Biochemist: The target is a DUF1476 domain-containing protein from Yoonia: MNTLEERERAFEAKFAHDQEMQFNAIARRNHLLGEWAAALLDKNISETAAYADEIVKVGTAARDDSVILQKLAADLGPRVDGATLHAQMTTLLQEAKAQVLREC

The starting nanobody, numbered sequentially along the chain, is: QVQLQESGGGVVGPGGSLRLACAFSGRINDNAVVAWFRQTPGEERDFVAAIFWENGRTSYGDFVEGRFTITRDNAKNTVNLQMNFLKPEDTADYYCAAVIIDPSSRFYVYWGQGTQVTVSS

This is the structural model for those sequences.
């Protein structure tokens, strides 16, 4: 039985070389970002789900994170600054990787 | 469960055209995006084009520069990529993918096996 540390190391090695896992983690991060932003916009449960789904779809249809950053900045306006938005993207990517790991 | 199968790849000269197809064996609901990516050896997959299933809205990677058109054909249950004015730089494996989101906001990602496009001078 692998220790937790060995399992995490094996996951990070596989993650670095598995573009489908990277894609899945980024899509999951985008869903989390949508939920976070929806909360700042005071959306109800149904509106939050629709917003998060839209962020996932927009992220799928884009080459990189610039499209999502532009959309979130426009939607959130003065509620957050760019430094906070970038920090949240980093934090939520780590949470998304943890969720993908738990599903393996 | 959705399965994707690409076709239409091949060899063409510079300036030529190819039409790729991505056939689905299964239902695509309205809350979905179907996209094309490409990959050259040793590089990461790069975004080519996408179509939003609900309303047919499209998006393209910058390198496309108006040369490619993504469309869907509901009767054939396919998504197509018309590629015109092909350049040697377009040589790559082309993959289709679908992101499908169910009513509980869970999403599923499906990939095809890829089809090779070679543009040789």
């Amino acid at each position: 039985m692998n220790t937790l540390e060995e399992r995490e190391r094996a996951f990070e090695a596989k993650f670095a070389h598995d573009q489908e896992m990277q894609f899945n983690a980024i899509a999951r991060r985008n869903h989390l970002l949508g939920e976070w932003a929806a909360a700042l916009l005071d959306k109800n449960i149904s509106e939050t789900a629709a917003y998060a789904d839209e962020i996932v779809k927009v992220g799928t249809a884009a080459r990189d994170d610039s499209v999502i950053l532009q959309k979130l900045a426009a939607d959130l306006g003065p509620r957050v600054d760019g430094a906070t938005l970038h920090a949240q993207m980093t934090t939520l990517l780590q949470e998304a990787k943890a969720q993908v790991l738990r599903e393996c | 469960q959705v399965q994707l199968q690409e076709s239409g790849g091949g060899v063409v000269g510079p300036g030529g055209s190819l039409r790729l197809a991505c056939a689905f064996s299964g239902r695509i609901n309205d809350n979905a995006v179907v996209a094309w990516f490409r990959q050259t050896p040793g590089e990461e997959r790069d975004f080519v084009a996408a179509i939003f299933w609900e309303n047919g809205r499209t998006s393209y990677g910058d390198f496309v520069e108006g040369r490619f058109t993504i469309t869907r054909d509901n009767a054939k249950n396919t998504v197509n990529l018309q590629m015109n004015f092909l350049k040697p730089e377009d040589t790559a494996d082309y993959y289709c993918a679908a992101v499908i989101i169910d009513p509980s906001s869970r999403f599923y990602v499906y990939w095809g096996q890829g089809t090779q496009v070679t543009v040789s001078s």

Structural biologist: However plausible they look, all the structures and binding effects here are predictions, not measurements.

Biochemist: The first trial is Val33Ala + Ser105Asn. In CDR1, Val33 rests on target Lys57 and Thr60; in CDR3, Ser105 hydrogen-bonds to target Asp53 and, through its backbone, His31. Does this give the target a stronger partner?

Structural biologist: No, a far weaker one is predicted, with no reliable pose. Alanine may leave a gap, or asparagine may fit the serine's site poorly.

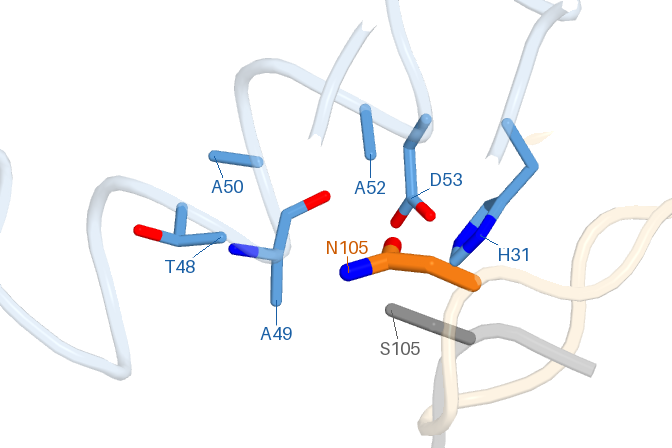
Ser105Asn laid onto the parent's pose near target His31 and Asp53, with the old side chain gray, the new one orange and target residues blue. These views use one predicted model apiece and draw its polar contacts as dashes; the description keeps to bonds found in a majority of the models.

Biochemist: How does Phe52Tyr + Ser105Tyr change binding? Phe52, in CDR2, lies against target Lys57 and Ala61, and Ser105 has those same hydrogen bonds.

Structural biologist: It boosts predicted binding, so this becomes the parent sequence. Tyr52 keeps Ala61, while Tyr105 trades the hydrogen bonds for packing on target Ala49, Ala50 and Asp53. A ring may suit those small, nonpolar alanines, though either mutation could be responsible.

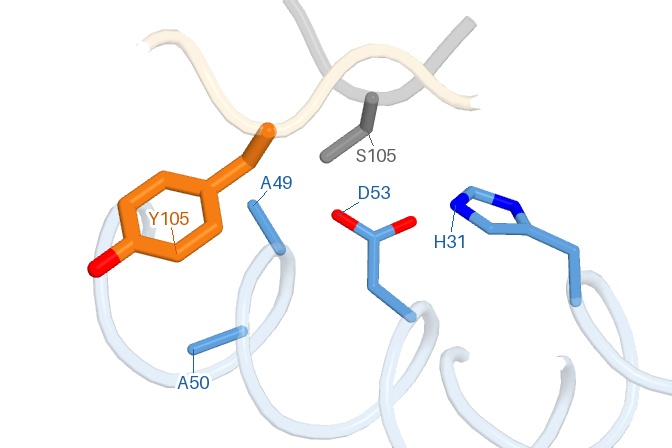
Ser105Tyr beside target His31, Ala49, Ala50 and Asp53.

Biochemist: Would Val99Ala + Tyr105Ser + Val109Ile make the binder better? Within CDR3, Val99 touches target Val56 and Thr60, Tyr105 covers that alanine patch, and Val109 meets target Phe23 and Asn24.

Structural biologist: Probably not; it looks far worse, and no convincing complex emerges. Serine merely restores the starting residue, so I suspect alanine at 99 leaves a nonpolar site underfilled.

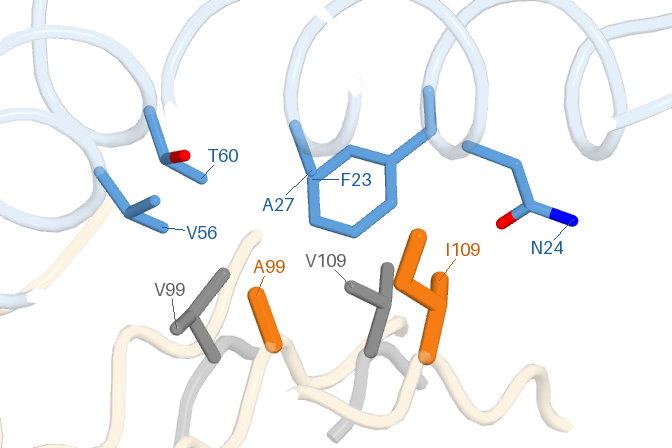
Val109Ile and Val99Ala with target Phe23, Asn24, Val56 and Thr60.

Biochemist: Evaluate Val99Leu + Phe107Pro + Val109Ile. The valines sit as before, and Phe107 spans target Ala27, Arg28, His31 and Val56.

Structural biologist: It probably outperforms the parent sequence, and all three mutations carry forward. Leu99 additionally reaches target Lys57, Pro107 retains His31 and Val56, and Ile109 keeps Phe23 while its backbone hydrogen-bonds to Asn24. Larger aliphatic side chains may fill the interface better, and proline may stiffen the loop, but their contributions are inseparable.

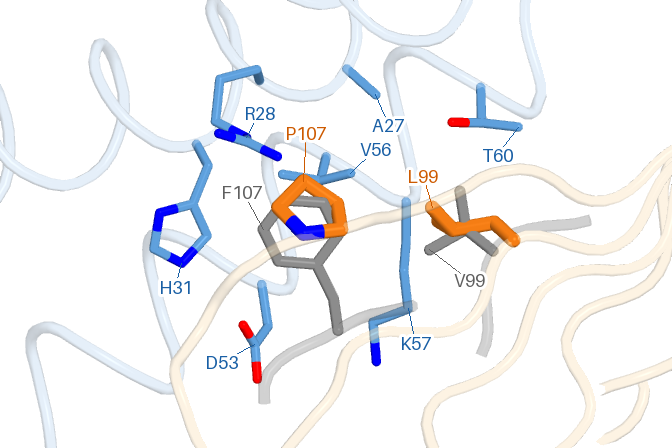
Phe107Pro and Val99Leu with target Ala27, Arg28, His31, Val56, Lys57 and Thr60.

Biochemist: Tyr105 now has no lasting target contact, Tyr108 touches target Asn24, and Ile109 sits on target Phe23. Does Tyr105Phe + Tyr108Leu + Ile109Thr make a stronger partner?

Structural biologist: No, a much weaker one in the prediction, which finds no dependable pose. Small, polar threonine may be a poor neighbor for Phe23, although the other mutations could contribute.

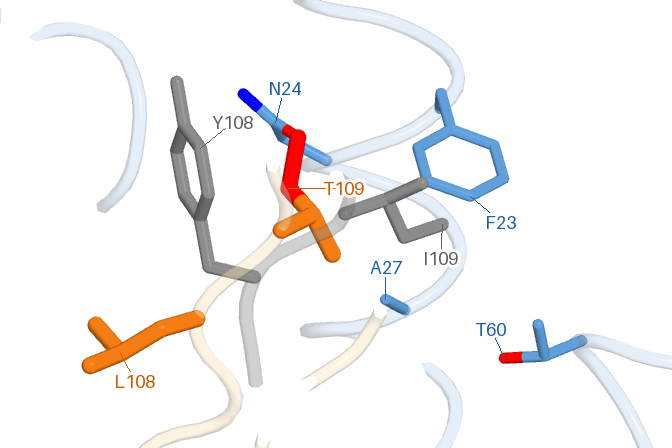
Ile109Thr and Tyr108Leu near target Phe23, Asn24, Ala27 and Thr60.

Biochemist: In CDR2, Ala50 touches target Ala61 and Arg57 forms a salt bridge with target Glu54. What does Ala50Asn + Arg57Lys do to binding?

Structural biologist: It erodes predicted binding. Asn50 hydrogen-bonds to target Thr60, but Lys57 only grazes Glu54. Binder Tyr52 loses Ala61, and framework Phe47 loses target Ala62 and Arg63. The larger, polar asparagine may disturb the close fit around Ala61.

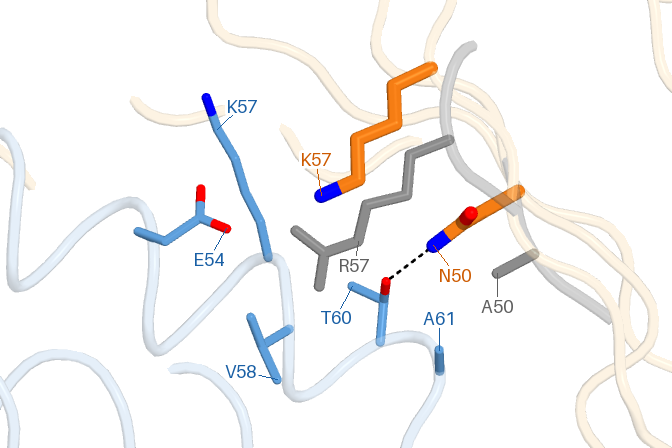
Ala50Asn and Arg57Lys with target Glu54, Thr60 and Ala61.

Biochemist: Would Glu54Thr + Arg57Ala + Arg106Tyr improve things? The binder's own Glu54 brushes target Lys57, Arg57 has its salt bridge, and Arg106 lies on target Arg28 while pairing with target Glu103.

Structural biologist: Probably not; it looks unchanged, so the parent sequence stays. Thr54 remains peripheral, Ala57 has no consistent contact, and Tyr106 lies on Arg28 and His31. Both salt bridges go, suggesting they add little or the new ring compensates.

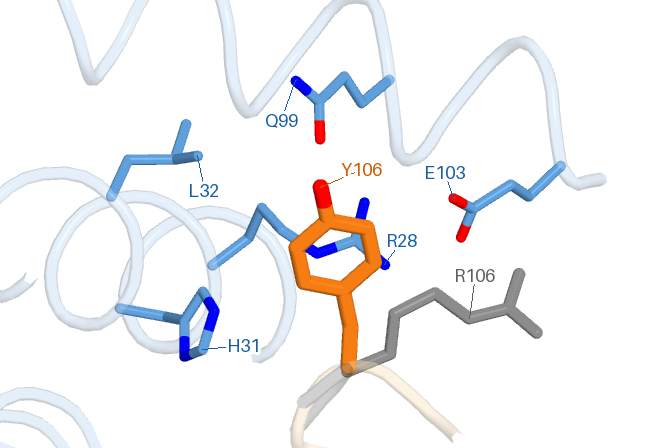
Arg106Tyr near target Arg28, His31 and Glu103.

Biochemist: How does Tyr52Phe + Ser59Asp + Ile109Phe compare? Tyr52 contacts target Lys57 and Ala61, Ser59 in CDR2 hydrogen-bonds to the Ala61 backbone, and Ile109 meets target Phe23 and Asn24.

Structural biologist: It probably underperforms the parent sequence. Phe109 gains target Ala27 and Thr60, but Asp59 loses the hydrogen bond, Phe52 and Ala50 lose Ala61, and Phe47 loses Ala62 and Arg63. Aspartate cannot donate a hydrogen bond as serine does, which may loosen this region.

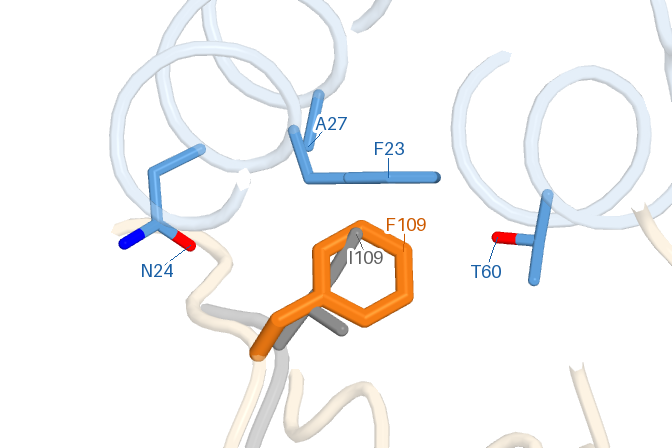
Ile109Phe with target Phe23, Asn24, Ala27 and Thr60.

Biochemist: Does Arg57Lys + Pro107Ser give a stronger partner? Arg57 pairs with target Glu54, and Pro107 nestles against target His31 and Val56.

Structural biologist: No, the prediction is a far weaker one. Binder Lys57 makes no lasting contact, Ser107 only skims the target, and the framework loses its contacts with target Gln19 and Glu20. Since removing Arg57 was tolerated earlier, losing proline's rigidity and nonpolar surface is the likelier cause.

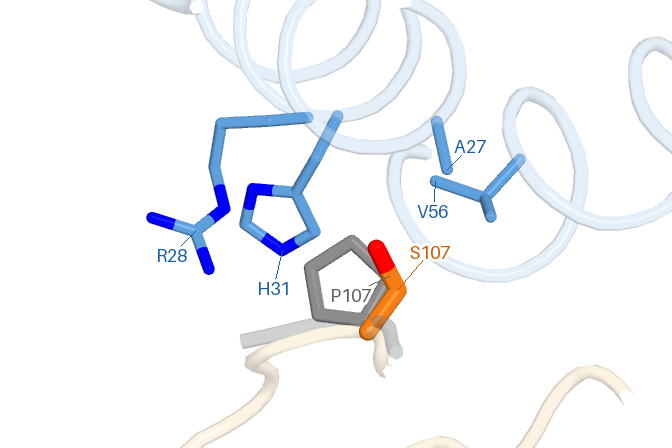
Pro107Ser near target Ala27, Arg28, His31 and Val56.

Biochemist: Ala50 rests on target Ala61, and Ile109 on target Phe23. How does Ala50Asp + Ile109Leu affect binding?

Structural biologist: It sharply erodes predicted binding, leaving no trustworthy pose. Burying a charge against Ala61 is plausibly costly, echoing the Asn50 variant, though leucine's different shape could also matter.

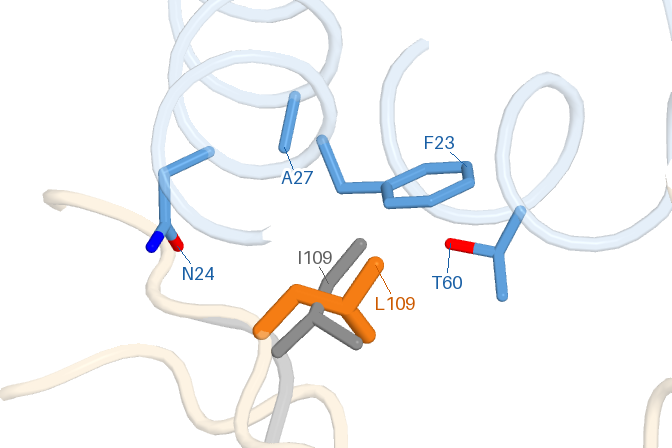
Ile109Leu beside target Phe23, Asn24, Ala27 and Thr60.

Biochemist: Would Arg106Tyr + Tyr108Leu make a better binder? Arg106 contacts target Arg28 and Glu103, and Tyr108 touches target Asn24.

Structural biologist: Probably not; it looks about the same and is not kept. Tyr106 again lies on Arg28 and His31, while Leu108 hardly reaches Asn24. Both positions seem tolerant, which points to Thr109 or Phe105 in the earlier Leu108 variant's decline.

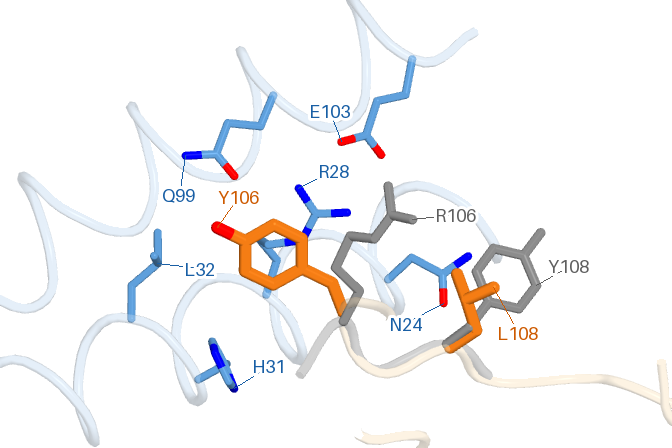
Arg106Tyr and Tyr108Leu near target Asn24, Arg28, His31 and Glu103.

Biochemist: Evaluate Tyr108Lys + Ile109Tyr. Tyr108 leans on target Asn24, while Ile109 has its Phe23 contact and backbone bond to Asn24.

Structural biologist: It probably matches the parent sequence, which stays. Tyr109 keeps those contacts and adds target Thr60, but Lys108 scarcely meets Asn24 and Leu99 loses target Lys57. A ring evidently fits at 109 in the model, with gains and losses perhaps cancelling.

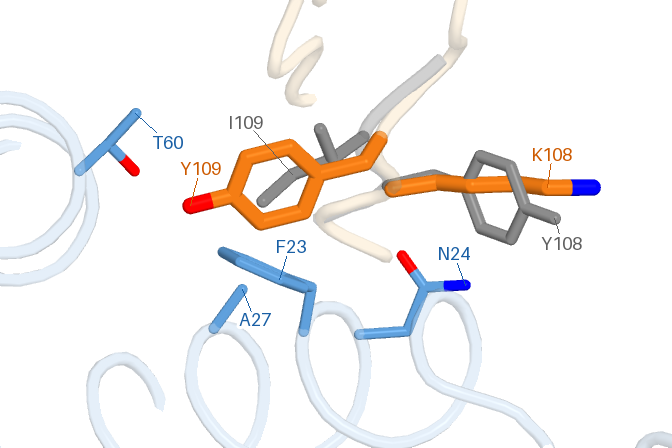
Ile109Tyr and Tyr108Lys with target Phe23, Asn24, Ala27 and Thr60.

Biochemist: Ile101, in CDR3, sits on target Asp53 and Val56, and Pro107 on target His31 and Val56. Is Ile101His + Pro107Gln a stronger partner?

Structural biologist: No, it is predicted to be much weaker, without a settled pose. Both mutations put polar groups around Val56, which probably prefers hydrocarbon neighbors.

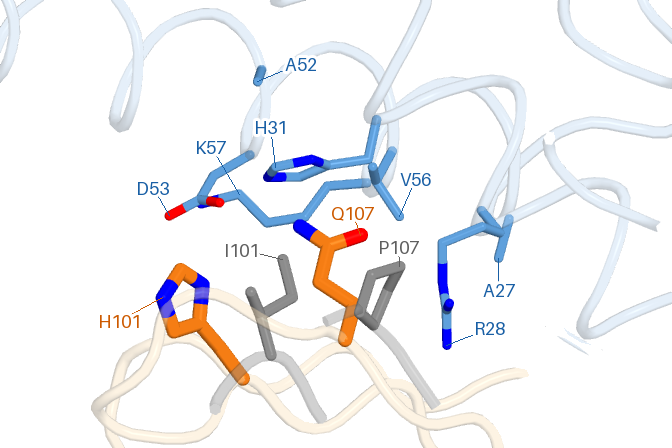
Pro107Gln and Ile101His laid onto the parent's pose near target His31, Asp53 and Val56.

Biochemist: What does Leu99Ile + Ile101Leu + Tyr108Val do? Leu99 covers target Val56, Lys57 and Thr60, Ile101 touches target Asp53 and Val56, and Tyr108 meets target Asn24.

Structural biologist: It greatly erodes predicted binding, and no credible complex forms. The contacts don't explain so large a drop from such mild changes at 99 and 101. Branching may matter there, or valine at 108 may alter the loop.

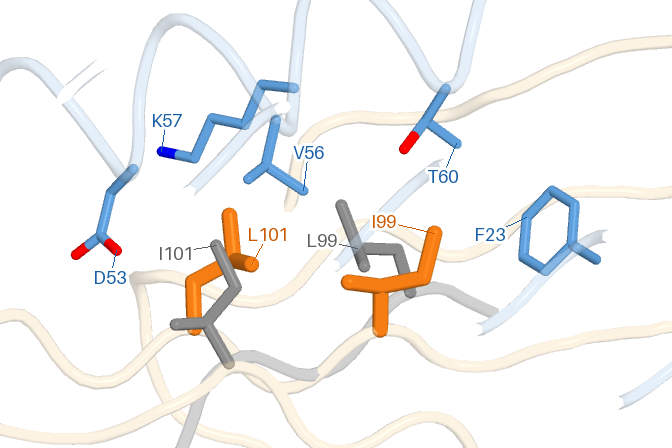
Ile101Leu and Leu99Ile with target Asp53, Val56, Lys57 and Thr60.

Biochemist: Would Tyr52Ala + Ser59Phe + Tyr105Met help? Tyr52 lies over target Lys57 and Ala61, Ser59 bonds to the Ala61 backbone, and Tyr105 has no regular target partner.

Structural biologist: Probably not; it looks far worse, with no reliable placement. Removing the ring at 52 while replacing a small hydrogen-bond donor with a bulky ring at 59 may spoil the fit around Ala61.

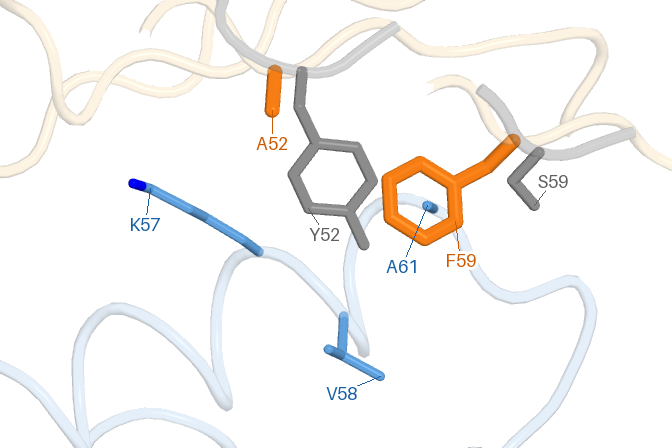
Ser59Phe and Tyr52Ala near target Lys57, Val58 and Ala61.

Biochemist: How does Val33Trp + Leu99His compare? Val33 touches target Lys57, and Leu99 touches target Val56, Lys57 and Thr60.

Structural biologist: It probably underperforms the parent sequence by a wide margin, and the pose is uncertain. Tryptophan may crowd the target helix, while histidine brings polarity into a largely nonpolar contact.

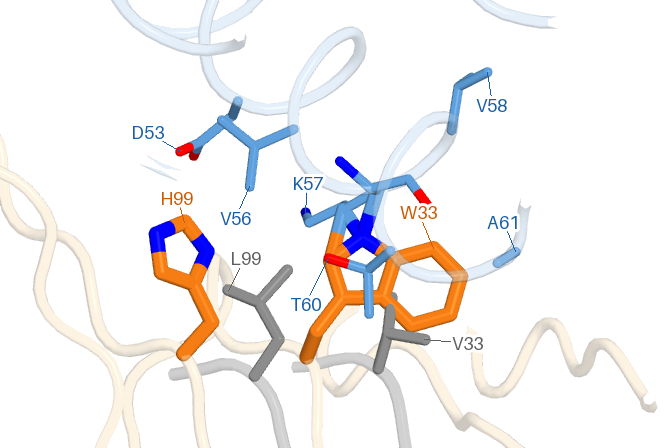
Leu99His and Val33Trp with target Val56, Lys57, Thr60 and Ala61.

Biochemist: Asn31, in CDR1, hydrogen-bonds to target Asp53 and Lys57, and Pro107 contacts target His31 and Val56. Does Asn31Trp + Pro107Ile yield a stronger partner?

Structural biologist: No, a far weaker one is expected, with no convincing pose. Tryptophan is unlikely to reproduce both hydrogen bonds, and isoleucine, though nonpolar, may reshape the loop. Either could be the cause.

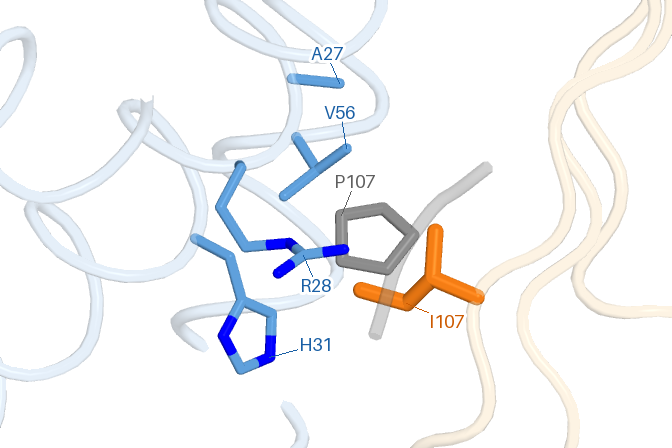
Pro107Ile laid onto the parent's pose near target Ala27, Arg28, His31 and Val56.

Biochemist: How does Tyr105His + Ile109Tyr change binding? Tyr105 lacks a lasting contact, and Ile109 meets target Phe23 and Asn24.

Structural biologist: It boosts predicted binding and becomes the parent sequence. His105 touches target Ala49 and hydrogen-bonds to Asp53 and, through its backbone, His31. Tyr109 spreads over target Phe23, Asn24, Ala27 and Thr60, keeping the backbone bond and adding a hydrogen bond to Thr60. Both rings seem to combine packing with polar pairing. Tyr109 brought no gain alongside Lys108, so histidine may matter, but neither mutation is isolated.

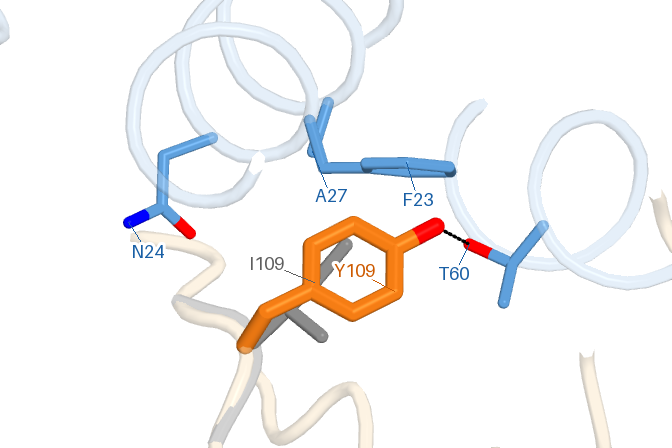
Ile109Tyr with target Phe23, Asn24, Ala27 and Thr60.

Biochemist: Which design is best overall?

Structural biologist: That last one, which is predicted to bind far better than the start and has a confidently modelled interface. It carries Phe52Tyr + Val99Leu + Ser105His + Phe107Pro + Val109Tyr: QVQLQESGGGVVGPGGSLRLACAFSGRINDNAVVAWFRQTPGEERDFVAAIYWENGRTSYGDFVEGRFTITRDNAKNTVNLQMNFLKPEDTADYYCAALIIDPSHRPYYYWGQGTQVTVSS

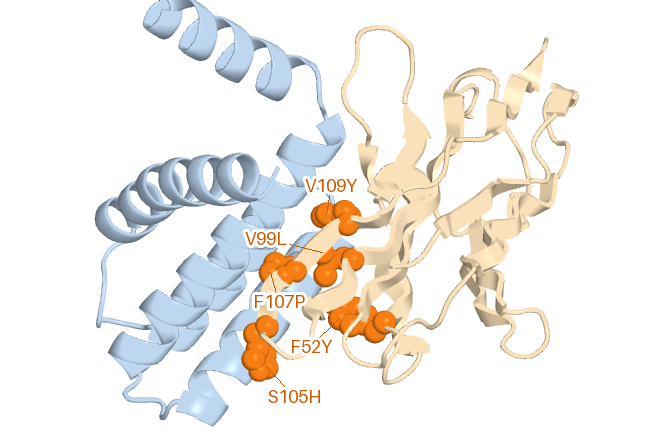
The whole final complex, with the target pale blue, the binder pale orange and side chains that differ from the start as orange spheres.

Biochemist: What does this target want from a binder?

Structural biologist: The predictions favor a closely fitted, mostly nonpolar CDR3 against the target's helices: Leu99, Ile101 and Pro107 around target Val56, and tyrosine at 109 reaching from Phe23 to Thr60. Hydrogen-bonding side chains at binder 31 and 105 meet target Asp53, with compact Val33 beside target Lys57.

Around target Ala61, they favor a small nonpolar residue at 50, an aromatic ring at 52 and serine at 59. Framework Phe37 and Trp111 cover target Phe23, Phe47 covers Ala61 through Arg63, and Arg45 pairs with Glu20, though these binder residues were never varied. Binder positions 54, 57, 106 and 108 appear more forgiving.

Since the mutations always came in groups, the cautions are inferences. The predictions disfavor polar replacements at 50, 99, 101 and 107, shrinking or greatly enlarging 33, shrinking 52 or 99, a small polar residue at 109, and giving up the hydrogen bonds at 31 and 59.